The surface covered by the binder was a mostly helical face of a bacterial Rrf2 family transcriptional regulator. It combined a nonpolar patch of proline and phenylalanine with a rim of charged and polar side chains. Nothing here rests on a binding experiment: structures and outcomes alike were computed.

The target sequence: MEITRQADYAVRAVLELALRDPEVRVPREEIAAEHGIPAPFLTKIVARLAAEGILDTRRGVKGGVRLARPAAQITLLEVIEAIDGPVLLNRCTRRPAECPRDNHCVVHRLWTALRDDLRGRLARVDFGALARQVRTATDSTLARAKGG

The starting binder, 63 residues long: DAEYDRAYARLVDIFFDFGGRSEREERVFDRFEARWERMRRDGDRDFERLLRDFERAMRRVNQ

Structure prediction before any mutation:
Amino acid sequence: MEITRQADYAVRAVLELALRDPEVRVPREEIAAEHGIPAPFLTKIVARLAAEGILDTRRGVKGGVRLARPAAQITLLEVIEAIDGPVLLNRCTRRPAECPRDNHCVVHRLWTALRDDLRGRLARVDFGALARQVRTATDSTLARAKGG
Amino acid sequence: DAEYDRAYARLVDIFFDFGGRSEREERVFDRFEARWERMRRDGDRDFERLLRDFERAMRRVNQ
Repeated sequence: MEITRQADYAVRAVLELALRDPEVRVPREEIAAEHGIPAPFLTKIVARLAAEGILDTRRGVKGGVRLARPAAQITLLEVIEAIDGPVLLNRCTRRPAECPRDNHCVVHRLWTALRDDLRGRLARVDFGALARQVRTATDSTLARAKGG
Repeated sequence: DAEYDRAYARLVDIFFDFGGRSEREERVFDRFEARWERMRRDGDRDFERLLRDFERAMRRVNQ
């Protein structure tokens, strides 16, 4: 399983905003340039995240993008699913009716359990924790560069 | 060139209009992004054909 390019872009954009002052709006163009995201892609991604209550957008000269909720209240799962839809490991977990043997299939139950475990893990990761991890990694990189 | 940028934005518009949520759709987009890159390198401006072919490909993977 791979997340899509657009979901990866969304995760990067939300993480960037989580590292910034939550009260300061960031121009979309700045986020796009910082992360190498094509501007039209970011426009669509921001629209989807705003529709899900993850980002808050404002037009105009002083406009831009910011998190709609505290970073600690935004999960990795909801950002991925806002872009890609429900996380699936196999076609048979999309809808039980997609596998004609759903009620009698041991393999279907295995895939369903693994999908739920994966979704649970993604739901426990929040952007507050991710931002702290990035800051810790940045501090370690700076300490190693100074020590070198 | 502004015309190439506009064509790219229209590829993205079409992609998201079909959903843009699946790996199958992403693979189609990747093929047409590569074609757009070649067109830009070679000076090919047949954007109507690019977009028409892309829409057809997106429709096919969403059947």

The binder's first helix lay across target P38, P40, F41 and K44. A loop then passed target Q6, R48 and D84, and the second helix met target E2, T4 and R5. Each mutant was made from the best design so far and compared with it, and its substitutions were kept only if it ranked higher.

## Mutant 1: E23D/E33Q

With E23D/E33Q, both in the second helix, predicted affinity fell. The shorter D23 lost a hydrogen bond to the backbone of target E2 but stayed near its negative charge. Neutral Q33 gave up a salt bridge with target R5. Binder E26 formed a new one, which apparently did not compensate.

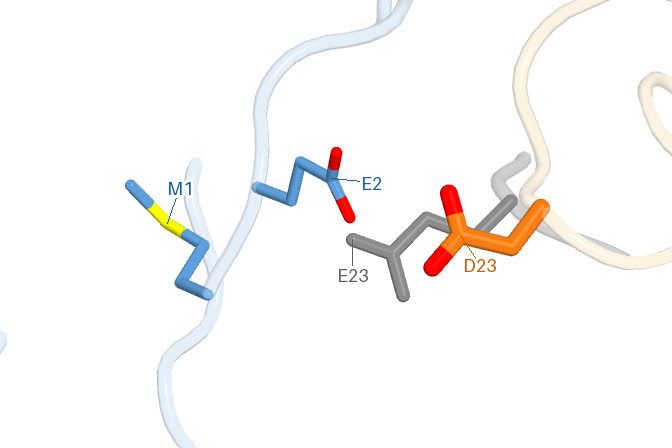
E23D beside target M1 and E2, with the old side chain gray, the new one orange and target residues blue. Only one of the repeated predictions is pictured each time, with dashes for its possible hydrogen bonds; some don't hold up in repeat predictions, and the text doesn't count them.

## Mutant 2: D13Q/F15I

D13Q/F15I, in the first helix, ranked far lower. The mutant could not be placed reliably on the target, so only the old contacts offered clues. D13 had paired with the charge of target K44, and F15 had rested against target Q6 and F41. Losing either the charge or the ring could have been responsible.

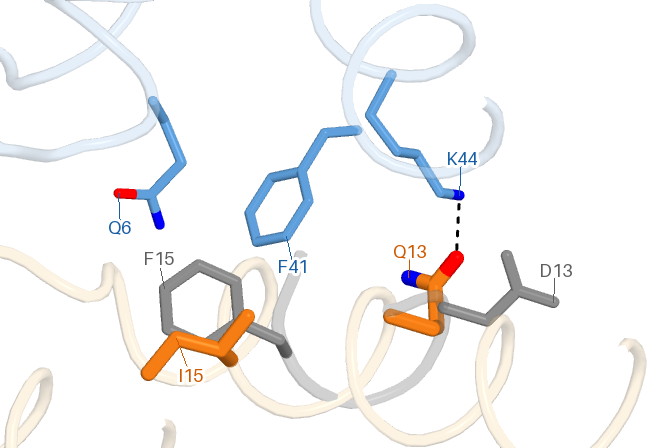
D13Q and F15I with target Q6, F41 and K44.

## Mutant 3: F16T/R21M

F16T/R21M underperformed badly in silico, and its position was uncertain. F16, in the first helix, had covered target F41, K44 and R48, more than a small threonine could span. In the loop, R21 had donated hydrogen bonds to the backbone of target A82 and I83, which a methionine side chain could not do.

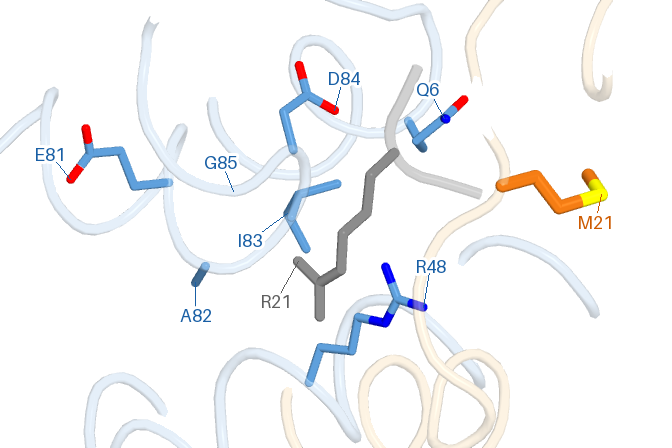
R21M overlaid on the earlier pose, near target R48, A82, I83 and D84.

## Mutant 4: A9W

A9W alone sent predicted affinity sharply down, leaving no dependable model of the complex. A9, in the first helix, had sat directly against target P40. The likeliest explanation was that this close approach had no room for tryptophan.

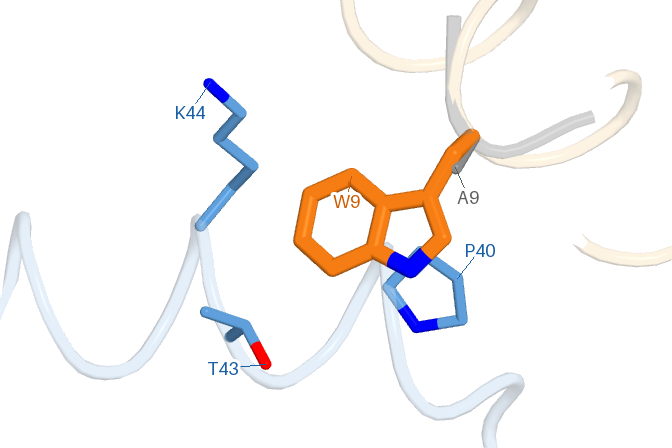
A9W with target P40, T43 and K44.

## Mutant 5: R21I/D30Y

R21I/D30Y ranked lower. I21 still touched target D84, but its nonpolar side chain made none of arginine's hydrogen bonds. In the second helix, Y30 leaned against target R5 where D30 had formed a salt bridge, and binder E26 and F29 lost their packing against that arginine. Either loss of polar pairing could have mattered.

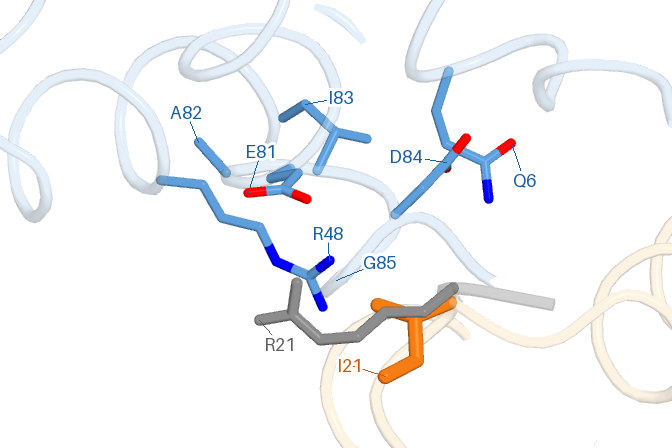
R21I near target R48, A82, I83 and D84.

## Mutant 6: G19V/E23K

Predicted affinity was lower for G19V/E23K. The backbone of loop residue G19 had hydrogen-bonded to target R48, whereas V19 only grazed it, perhaps because valine allows fewer backbone shapes. K23 removed the like-charge pairing with target E2 but also lost the hydrogen bond to its backbone.

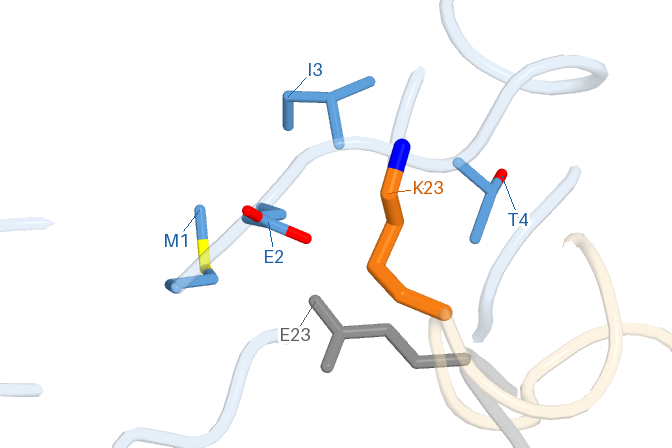
E23K beside target M1, E2, I3 and T4.

## Mutant 7: F16L/F29R

F16L/F29R was expected to hurt severely, and no trustworthy binding position emerged. Both phenylalanines, one from each helix, had touched target F41. Leucine offered less surface than a ring, while arginine would have brought a positive charge close to target R5.

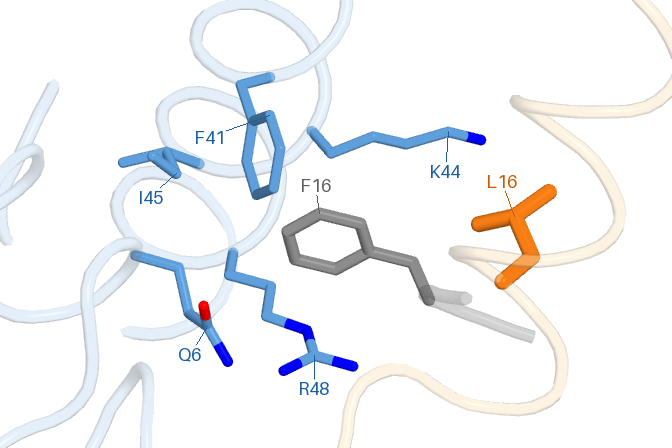
F16L overlaid on the earlier pose, with target F41, K44, I45 and R48.

## Mutant 8: Y8K/R21K

Y8K/R21K ranked far lower, with its placement unresolved. Y8, in the first helix, had lain against target P38, and aromatic faces generally suit proline rings better than lysine does. R21K kept the loop's charge on a shorter side chain. This mutant could not separate the two effects.

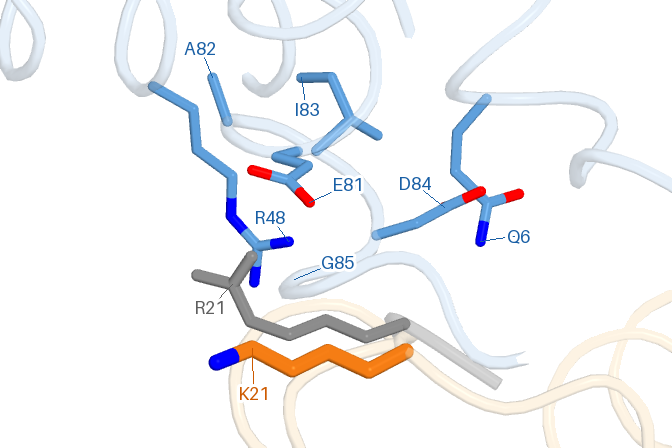
R21K overlaid on the earlier pose, near target R48, A82, I83 and D84.

## Mutant 9: R21Y/E33Q

Predicted affinity dropped steeply with R21Y/E33Q, and the model gave no firm arrangement. Tyrosine put a rigid ring where a flexible, positive chain had met target D84, and Q33 lacked the charge to pair with target R5. E33Q had been part of a milder loss in mutant 1, suggesting that tyrosine added to the damage.

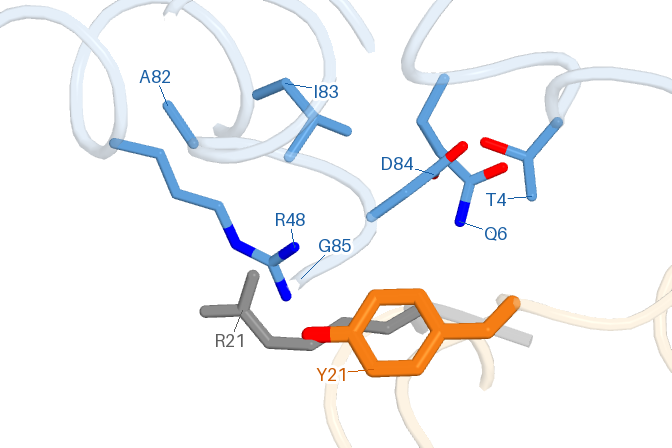
R21Y among target Q6, R48, I83 and D84.

## Mutant 10: Y8Q/R21N

Y8Q/R21N also fell far in the ranking, without a credible docked structure. The ring against target P38 was gone again, and asparagine was probably too short to reach the target backbone near D84.

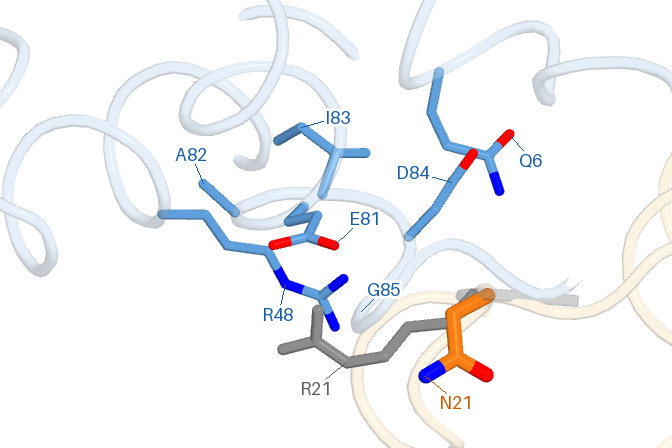
R21N overlaid on the earlier pose, near target A82, I83 and D84.

## Mutant 11: F16E/E33D

For F16E/E33D, predicted affinity was much lower and the binder's location doubtful. Glutamate might have complemented target K44 and R48, but it could not replace a ring against target F41. D33 kept its charge, with less reach toward target R5.

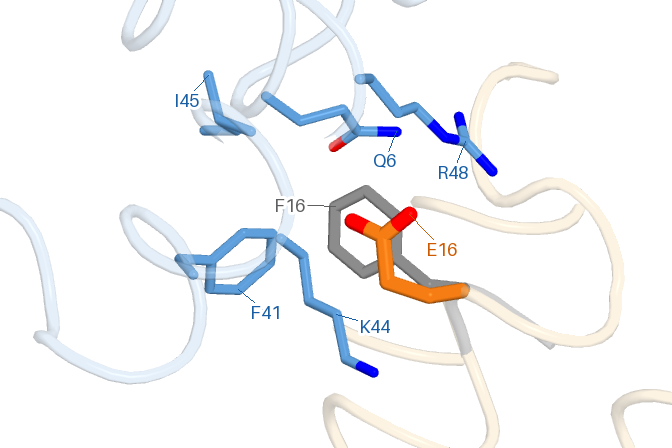
F16E overlaid on the earlier pose, with target F41, K44 and R48.

## Mutant 12: E33L

E33L, on its own, underperformed heavily in silico and yielded no reliable complex. Leucine could not form the salt bridge with target R5. Since a mutant carrying Q33 had lost that bridge yet still docked, removing all polarity here may have carried an extra cost.

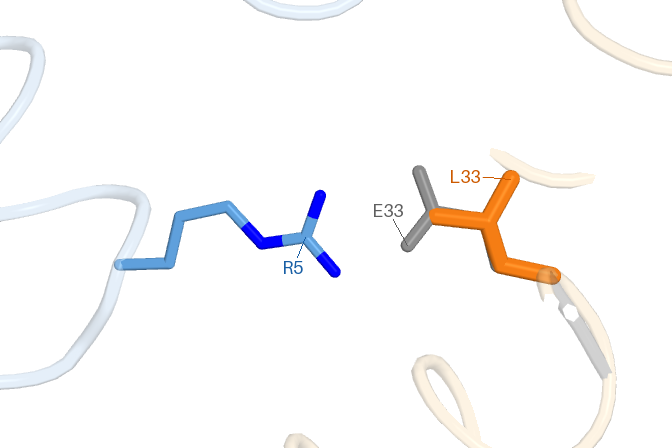
E33L overlaid on the earlier pose, beside target R5.

## Mutant 13: E23R/E26Y

E23R/E26Y ranked much lower, and its contacts could not be read with confidence. Early in the second helix, E26 had nestled against target T4 and R5 and hydrogen-bonded to the R5 backbone. Tyrosine may have been too bulky there, and any attraction between R23 and target E2 did not rescue the mutant.

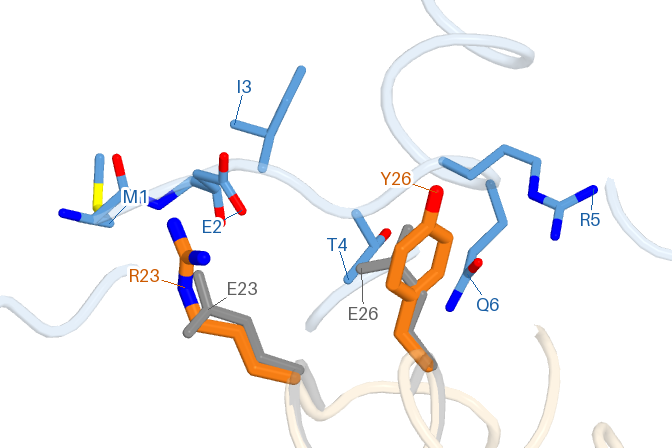
E23R and E26Y overlaid on the earlier pose, with target E2, T4, R5 and Q6.

## Mutant 14: G20K/E33N

With G20K/E33N, predicted affinity plunged and the binding geometry was unclear. The backbone of G20 had hydrogen-bonded to target Q6, and adding a side chain might have distorted the loop. N33 also removed a charge partner of target R5.

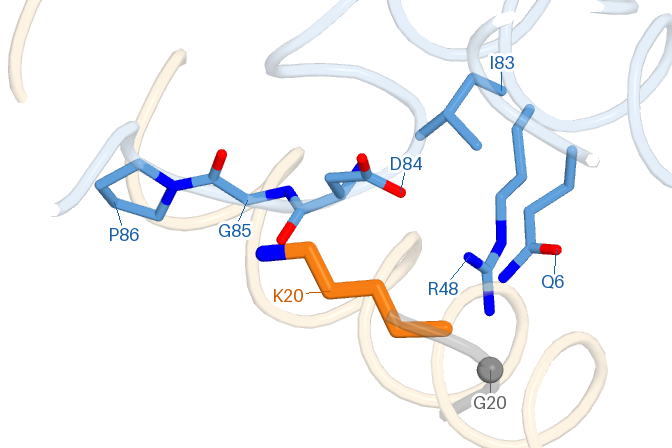
G20K overlaid on the earlier pose, near target Q6, R48 and D84.

## Mutant 15: E23V/E26W

E23V/E26W was expected to hurt greatly, with no convincing fit to the target. Valine had no polar group for the backbone of target E2. Tryptophan, like tyrosine before it, may have crowded target T4 and R5.

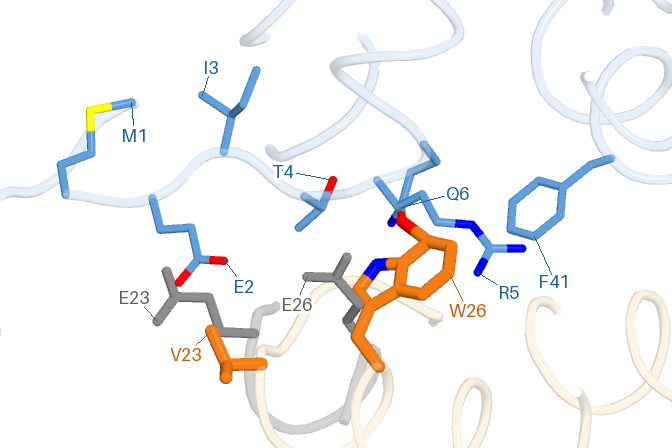
E23V and E26W with target E2, T4, R5 and Q6.

## Mutant 16: S22Q/E26Q

Predicted affinity rose with S22Q/E26Q, which became the best design so far. In the loop, S22 had brushed target T4, and Q22 made no lasting contact. Q26, similar to glutamate in size but uncharged, only skimmed target T4, R5 and Q6. Binder F16 gained contact with target Q6, while binder E23 lost its hydrogen bond. These contacts did not explain the gain, and neither substitution was tested alone.

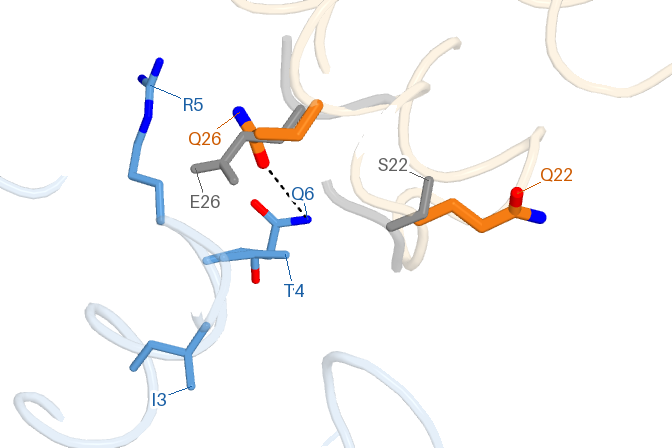
S22Q and E26Q with target I3, T4, R5 and Q6.

## Mutant 17: V12L/R21K

V12L/R21K ranked far below the best design so far and could not be positioned with certainty. V12, in the first helix, had fitted against target P40 and F41, where the longer leucine may have lacked room. Lysine might also have altered the loop's hydrogen bonds to target A82 and I83.

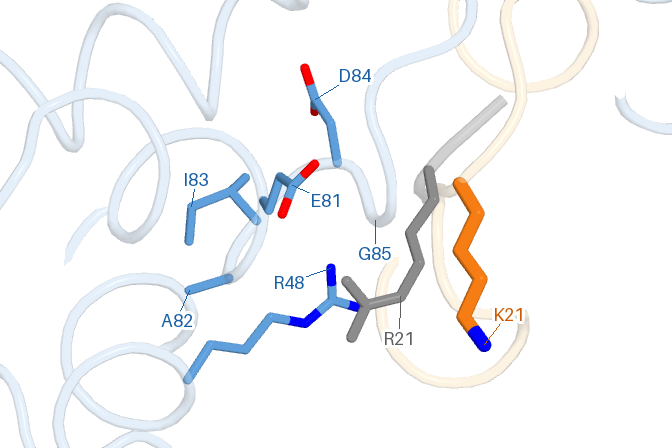
R21K overlaid on the earlier pose, near target A82, I83 and D84.

## Mutant 18: D5E/F16W

D5E/F16W outperformed the best design so far in silico and replaced it. Binder position 5 made no regular target contact before or after. W16 kept the contacts with target Q6, K44 and R48 and traded F41 for I45. Binder G19 switched its backbone hydrogen bond from target R48 to Q6, and binder Q26 gained one to target R5, while R21 lost its bond to target A82. The larger ring was the more plausible cause of the gain, though it was not isolated.

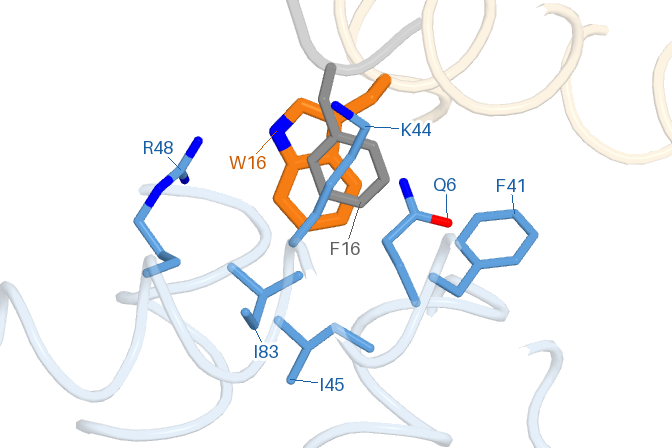
F16W among target Q6, F41, K44, I45 and R48.

## Mutant 19: R21K

R21K alone raised predicted affinity and was kept. By this stage, R21 merely rested against target D84. K21 preserved that contact and added a hydrogen bond to the D84 backbone, a plausible source of the gain, although binder W16 lost contact with target R48. The result cast suspicion on Y8K and V12L in mutants 8 and 17, but lysine may have suited only the remodelled interface.

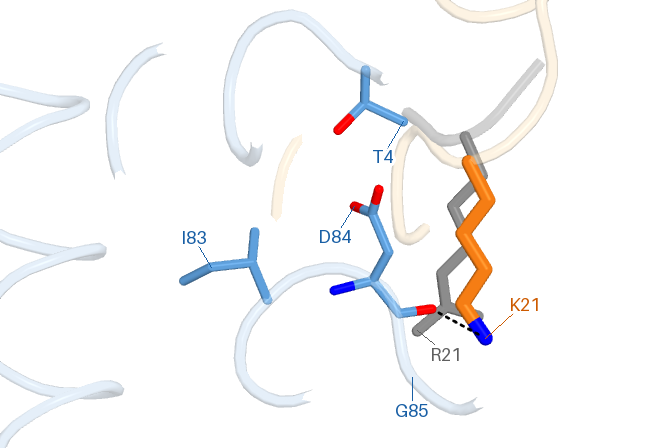
R21K with target T4, I83, D84 and G85.

## What the target wanted

The best design overall carried D5E/F16W/R21K/S22Q/E26Q. It ranked far higher than the start, and its interface was predicted with confidence.

Its sequence: DAEYERAYARLVDIFWDFGGKQEREQRVFDRFEARWERMRRDGDRDFERLLRDFERAMRRVNQ

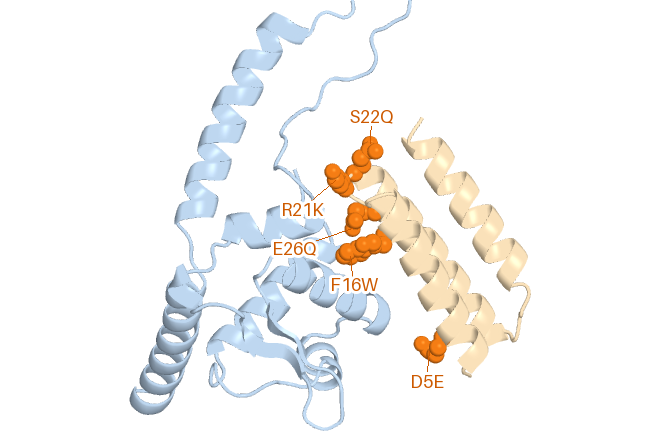
The final complex, with the target pale blue, the binder pale orange and side chains that differ from the start as orange spheres.

The predictions favored a close nonpolar fit over target P38, P40 and F41: rings at binder positions 8, 15 and 29, with compact A9 and V12 between. They favored a large aromatic at 16, where tryptophan reached target Q6, K44 and I45. In the loop, the best design kept glycines at 19 and 20, their backbones bonded to target Q6, and used lysine at 21 for target D84.

Around the rim, the models favored acidic D13 and D30 opposite target K44 and R5, and a medium-sized polar side chain at 26, with glutamine hydrogen-bonding to target R5 and Q6. E33 also seemed worth keeping, although its salt bridge was absent from the final model.

The clearest things to avoid were tryptophan at 9 and leucine at 33, each predicted to be very costly alone. On the weaker evidence of paired substitutions, the predictions also disfavored rings at 26, nonaromatic residues at 8, 15, 16 and 29, extra bulk at 12, uncharged residues at 21, and replacing E23 or either loop glycine.